The target is a DUF1877 domain-containing protein from Cyanophyceae, possibly one domain of a longer chain.

Target sequence: MAHKAYAFDWKAFEQDELFIILPRSLECDDVLSLVRYIQLHYAQLKDPYEGEPLDETWQEILENKDVHEYADFTLTRFYDPDRDLGIGEEWIEIDESLSECNRSILLGFPLCSKNNVFDPGRMGSYFQTPERVLDSLRNVRELKIDALESFQTLLEDCSQRRLGLYVTF

The starting design is a 75-residue minibinder: QTLKEEFLEFLQEMLEELEELIEEGNATEEDIEQFEEIKAELEAAEENPDDFSNSEFFNIYQLIAQLTQAVEARQ

Co-folded model of the target and the binder:
């Protein structure tokens, strides 16, 4: 169980039509709207697991073909799956020692909170806005935990570039 | 039908579910006040959808979802 974290272009996501397609698709189990989105944009998307660019045969690489898997593919427009700077496997030990407040700093908020929380890996998926990244960075610096050094570097980069964060397991 | 119109229909359905929960009697006065504020904002969005950004639609969604969870948790 590895904590994976990516710089996420939240501002671009907010301005994209996916921002309102995705919550409805997740809550209503609407796979077709996501299929149409991917079909329109696959040249700008990647396999979230392998990091490979998609082409017109993209449907052949999907395994489960549920709303979470399609949503997982659509989000790769806003982050690079090859640039994981998370805590990794050390998460297990750190999570056992964290307060709930400090745990939240290393994660973020879920997408969709009513009926069907976005969770393609079934272990939790979380986001932070650029504004929340600033708060998380300040708090991580105060923790002074050596295992968080790469994650702190990611937060510093996101803060400077005014990017958000995507955390997933 | 546009994506915003489809999303508005979805939000209306969510608001109706929330209204039913509030009518079951577990909602506080603060919950009812917040519900009425959300309802007014959704009505404004329905009258002029193009005046609302995707972020403003998403915010309405989040407010409905959060209030729904808060009312349900009072069981």
């Amino acid at each position: 169980m590895a904590h994976k974290a990516y710089a996420f272009d939240w501002k671009a996501f907010e301005q994209d039509e996916l921002f309102i397609i995705l919550p409805r698709s997740l809550e209503c189990d609407d796979v077709l709207s996501l299929v149409r989105y991917i079909q329109l944009h696959y040249a700008q998307l990647k396999d979230p697991y392998e990091g490979e660019p998609l082409d017109e045969t993209w449907q052949e690489i999907l395994e489960n073909k549920d709303v979470h898997e399609y949503a997982d593919f659509t989000l790769t427009r806003f982050y690079d799956p090859d640039r994981d700077l998370g805590i990794g496997e050390e998460w297990i030990e750190i999570d056992e020692s964290l307060s709930e407040c400090n745990r939240s700093i290393l994660l973020g908020f879920p997408l969709c909170s009513k009926n069907n929380v976005f969770d393609p890996g079934r272990m939790g998926s979380y986001f932070q806005t650029p504004e929340r990244v600033l708060d998380s960075l300040r708090n991580v610096r105060e923790l002074k935990i050596d295992a968080l050094e790469s994650f702190q570097t990611l937060l510093e980069d996101c803060s400077q570039r005014r990017l958000g964060l995507y955390v997933t397991f | 039908q546009t994506l915003k119109e489809e999303f508005l229909e979805f939000l209306q359905e969510m608001l109706e579910e929330l209204e039913e929960l509030i009518e079951e009697g577990n909602a506080t006065e603060e919950d009812i006040e917040q519900f009425e504020e959300i309802k007014a904002e959704l009505e404004a969005a329905e009258e002029n959808p193009d005046d609302f950004s995707n972020s403003e639609f998403f915010n309405i969604y989040q407010l409905i979802a959060q209030l729904t969870q808060a009312v349900e948790a009072r069981q």

The site pairs a helical patch, with nonpolar F19, I20 and P23 beside charged R24 and E27, and a loop that includes L111, C112 and K114. The binder meets it with helices 1 and 3. All structures and binding outcomes here come from model predictions, with no experiment behind them. Each candidate is made from, and compared with, the best design so far, called the reference.

## Candidate 1

With L3D, K4W, F10W and E17F, computed binding drops sharply. The model cannot place the binder reliably, so only the old contacts offer clues. Binder L3 lay against target I20 and I21, binder F10 against target R24, E27 and C28, and binder E17 paired with target K114. Adding charge at a greasy contact and removing a salt bridge could both hurt.

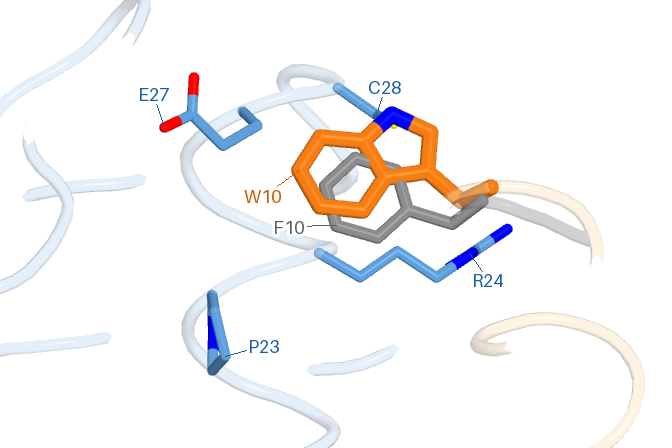
Binder F10W overlaid on the earlier pose near target P23, R24, E27 and C28, with the old side chain gray, the new one orange and target residues blue. Dashes in these pictures mark polar contacts in a single prediction; some don't hold up in repeat predictions, and the text doesn't count them.

## Candidate 2

L3F with E17F underperforms badly in silico, again leaving the pose uncertain. Binder position 3 stays hydrophobic this time, though bulkier. The edit shared with candidate 1 removes the acid facing target K114, a plausible but unisolated cause.

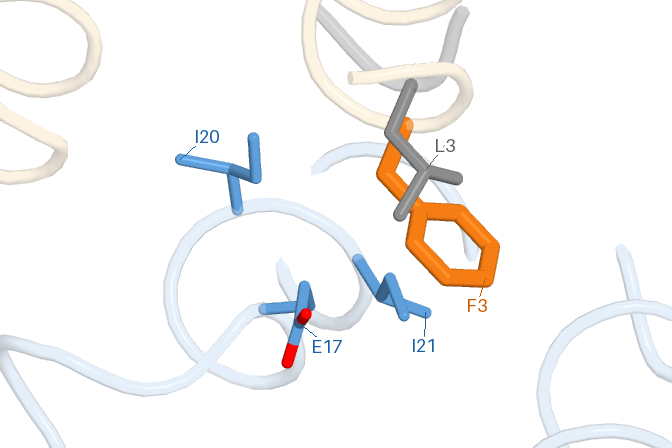
Binder L3F beside target E17, I20 and I21.

## Candidate 3

M14F and A65E together are predicted to be very harmful, and no dependable complex emerges. Binder M14 rested on target K114, while binder A65 grazed target S113 and K114. A rigid ring and a longer, charged side chain may crowd this loop.

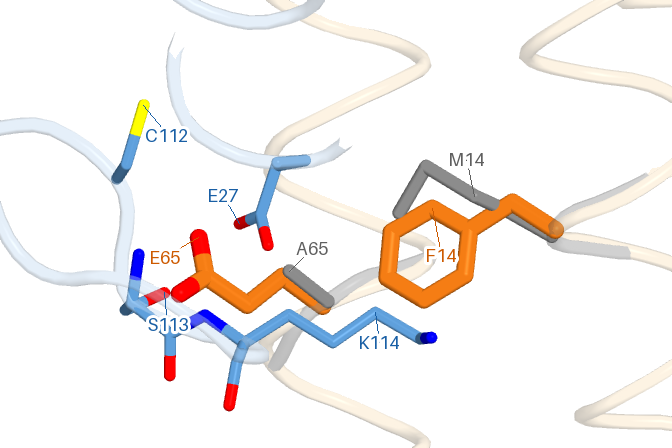
Binder A65E and M14F overlaid on the earlier pose near target E27, C112, S113 and K114.

## Candidate 4

Computed binding falls steeply with E6S, M14Y, F58I and Y61H, and the binder's placement is unresolved. Binder F58 covered target F19, P23 and L111, a nonpolar surface that isoleucine may fill less well. Binder Y61 hydrogen-bonded to target E27, and position 14 again receives a ring. The blame cannot be divided.

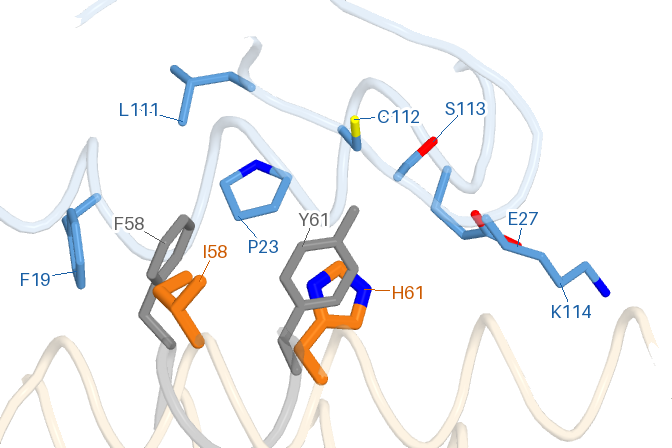
Binder Y61H and F58I with target F19, P23, E27, L111, C112, S113 and K114.

## Candidate 5

L3I with S55T outperforms the reference by a wide margin in silico. Binder I3 keeps target I20 and I21, while T55, like the serine, only brushes target E14 and F19. Elsewhere, binder N54 gains a hydrogen bond to the target E14 backbone, and binder A65 settles against target K114. These modest changes do not fully explain so large a gain. Both edits carry forward.

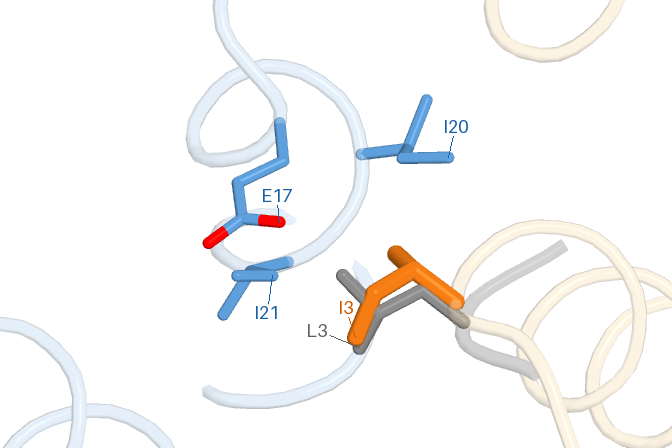
Binder L3I beside target E17, I20 and I21.

## Candidate 6

With F7I and M14E, computed binding goes down. Binder F7 spanned target I20, P23 and R24, whereas isoleucine reaches only target F19. Binder E14 forms a salt bridge with target K114, but it and binder E17 now sit near the like-charged target E27. Lost packing and repulsion may outweigh the new pair, and the reference stands.

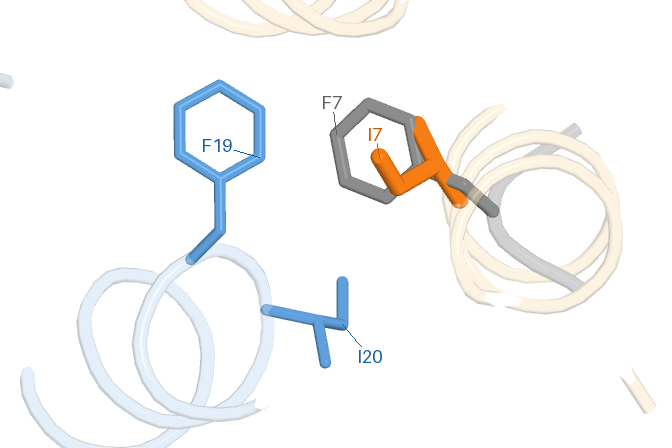
Binder F7I near target F19 and I20, with the old binder overlaid on the new pose.

## Candidate 7

The set E6K, F10D, N54I and T55D is predicted to do severe harm, and yields no trustworthy pose. Binder N54 hydrogen-bonded to the target backbone at E14 and D16, which an isoleucine side chain cannot do. The new aspartates at binder 10 and 55 would probably face target acids, E27 and E14 respectively.

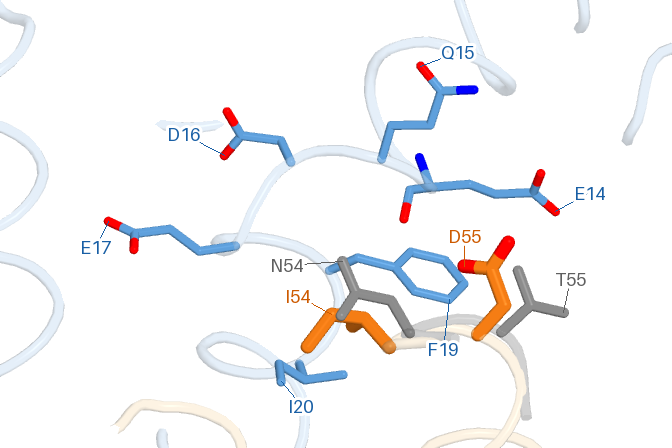
Binder N54I and T55D overlaid on the earlier pose near target E14, Q15, D16, E17, F19 and I20.

## Candidate 8

E6D and Y61L raise computed binding. Binder position 6 still only skims target R24. Leucine at 61 gives up the tyrosine's hydrogen bond to target E27 and makes little contact. Binder Q62 gains a hydrogen bond to the target C112 backbone and N54 meets target F19, though Q69 loses its bond to target S113. The smaller residue may let helix 3 reseat. This becomes the reference.

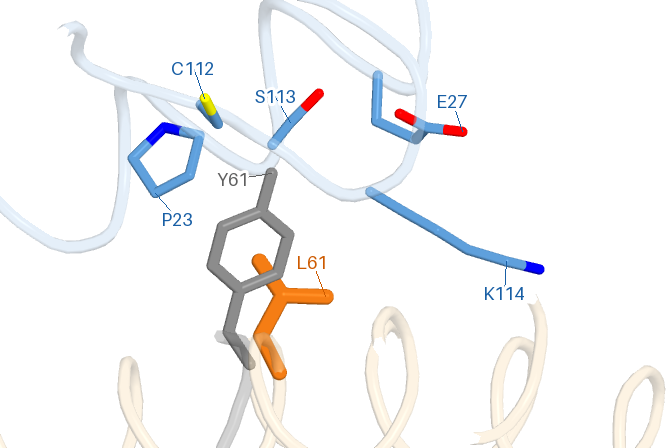
Binder Y61L with target P23, E27, C112, S113 and K114.

## Candidate 9

M14N, E33A, E43D and N59M are predicted to be helpful as a group. Binder N14 trades packing on target K114 for a hydrogen bond to target E27, which suits a neutral amide better than the acid tried earlier. Binder M59 adds nonpolar contact with target F109, while positions 33 and 43, on helix 2, make no lasting contact. The pose shifts, moving binder I3 onto target Q15 and D16 and binder D6 onto target I20. All four edits are kept.

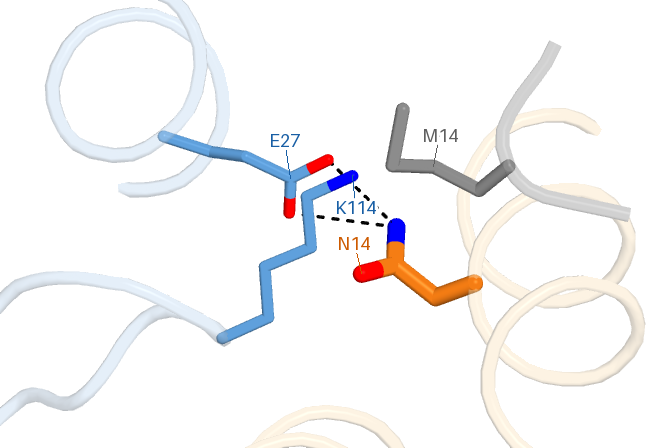
Binder M14N near target E27 and K114.

## Candidate 10

F7D with Q62D sends computed binding far down, and the model finds no convincing arrangement. Binder F7 lay on target F19 and I20, where a carboxylate would be poorly solvated. Aspartate at binder 62 is shorter than glutamine and lacks its amide donor, so the bond to the target C112 backbone is probably lost too.

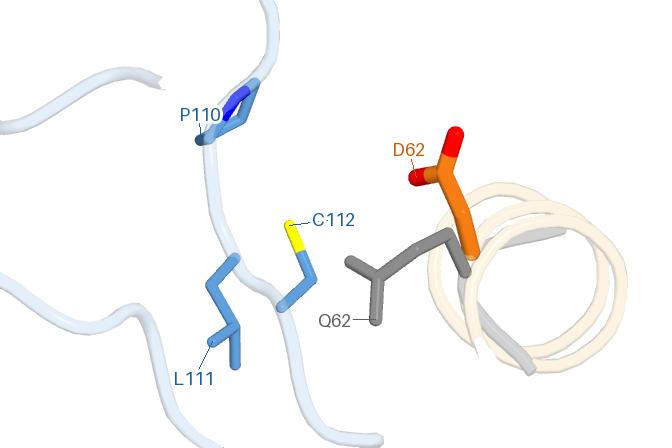
Binder Q62D overlaid on the earlier pose near target P110, L111 and C112.

## Candidate 11

Carrying L8I, E17D, Q69R and E72R, this candidate outperforms the reference in silico and replaces it. Binder D17 keeps the salt bridge to target K114 without the close approach to target E27, perhaps because it is shorter. Binder R69 exchanges a hydrogen bond to the target S113 backbone for packing on target K114 and V117. Binder R72 hydrogen-bonds to target N115 and the K114 backbone, where the glutamate hardly reached. Binder I8 has no stable target contact.

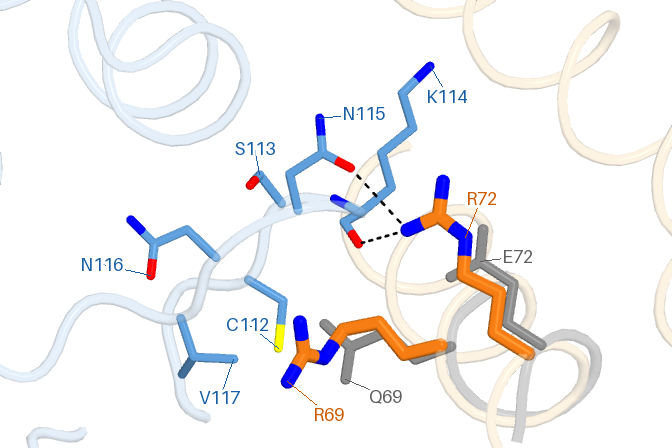
Binder Q69R and E72R along target C112, S113, K114, N115, N116 and V117.

## Candidate 12

D6E and F7L leave computed binding essentially unchanged. Binder L7 covers target F19 and I20 as the phenylalanine did. Binder E6 adds a salt bridge to target R24, but the pair of edits brings no net benefit and is not adopted.

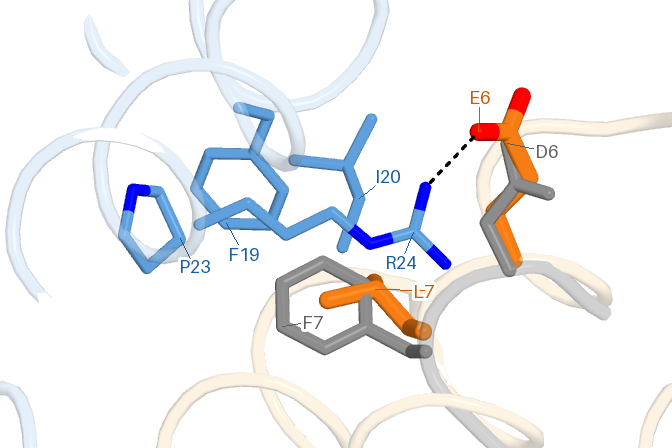
Binder F7L and D6E with target F19, I20, P23 and R24.

## Candidate 13

F7L with E41L is predicted to be harmless, though no better. Binder L7 again holds target F19 and I20, and binder 41 stays clear of the target. Added packing by binder I3 and F58 makes no evident difference, so the reference remains.

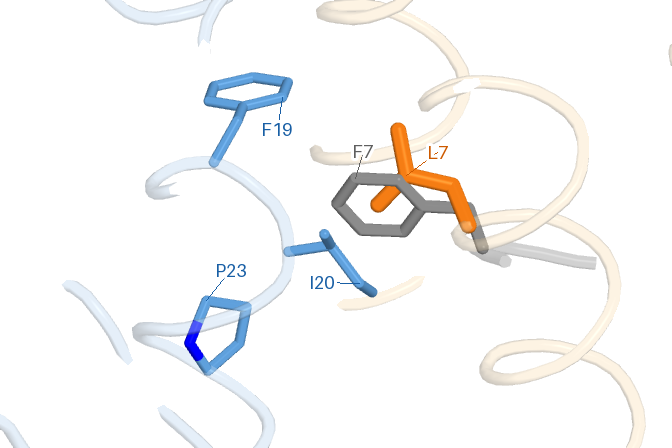
Binder F7L against target F19, I20 and P23.

## Candidate 14

F10R, T55H, F58I and L61V underperform heavily in silico, with no reliable pose. Binder F10 spanned target I20, P23, R24 and E27, and an arginine there might be repelled by R24. Binder T55 hydrogen-bonded to target W10 and E14, a fit that histidine may disrupt. Binder F58 loses its ring, as in candidate 4, again alongside other edits.

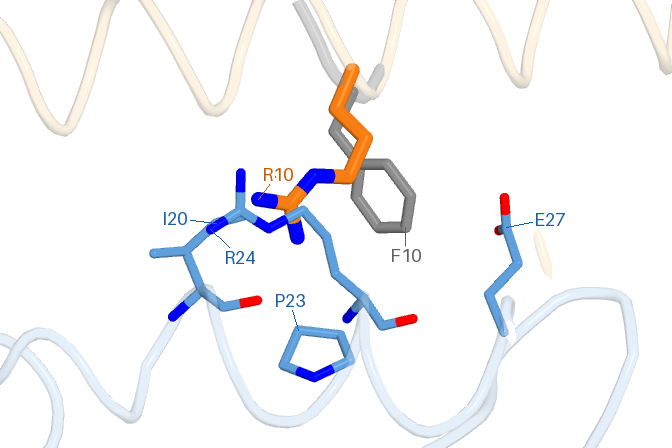
Binder F10R overlaid on the earlier pose near target I20, P23, R24 and E27.

## Candidate 15

Computed binding holds level with F7L, E41L, F57V and L63R. Binder L7 preserves the packing on target F19 and I20, and the other edited positions have no persistent target contact, which may explain the tolerance. None of these edits is retained.

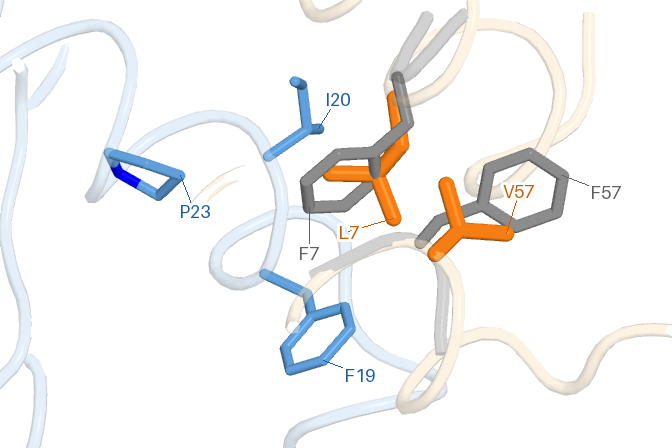
Binder F7L and F57V, shown with target F19, I20 and P23.

## Candidate 16

F7M, D17G, T55S and R69D lower computed binding greatly. Binder G17 loses the salt bridge to target K114, and binder D69 lets go of target K114 and V117. Binder M7 keeps target I20 but not F19. Binder S55 retains side-chain hydrogen bonds to target W10 and E14, but loses the packing on W10 and the backbone hydrogen bond to E14. The losses probably add up.

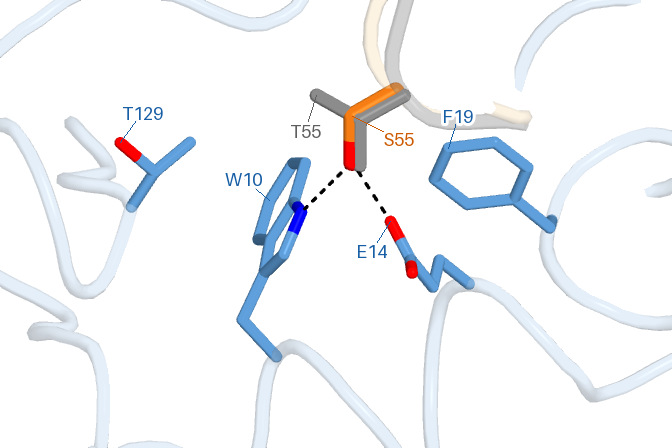
Binder T55S with target W10, E14, F19 and T129.

## What the target favors

The best design is candidate 11, with a confidently modelled interface and far better predicted binding than the start.

Final sequence: QTIKEDFIEFLQENLEDLEELIEEGNATEEDIAQFEEIKAELDAAEENPDDFSNTEFFMILQLIAQLTRAVRARQ

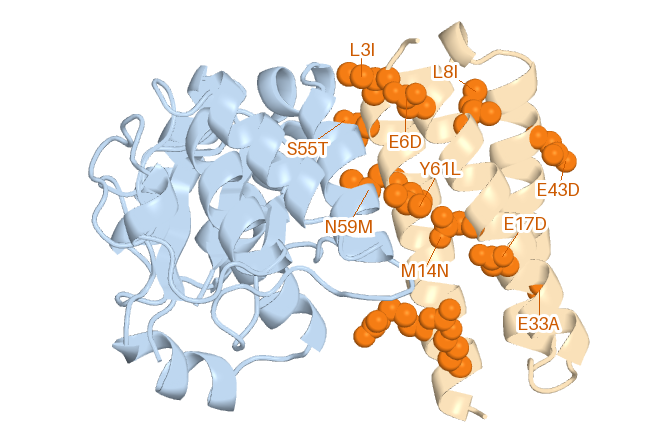
The final complex, with the target pale blue, the binder pale orange and side chains changed from the start as orange spheres.

Most lessons rest on grouped edits. The predictions favor a hydrophobic center over target W10, F19, I20, P23 and L111: phenylalanine at binder 10 and 58, phenylalanine or leucine at 7, and leucine at 61. Binder I3 and M59 extend the packing at the edges.

Around that center, they favor well-matched polar groups. Binder N54 and T55 hydrogen-bond around target E14, neutral binder N14 meets target E27, and a short acid at binder 17 pairs with target K114. Along the target loop from C112 to V117, the preferred binder residues are glutamine at 62, a small alanine at 65 and arginines at 69 and 72.

The predictions argue against charges at binder 7 and 10, rings or an acid at 14, isoleucine at 58, and loss of the acid at 17. Edits away from the interface appear well tolerated.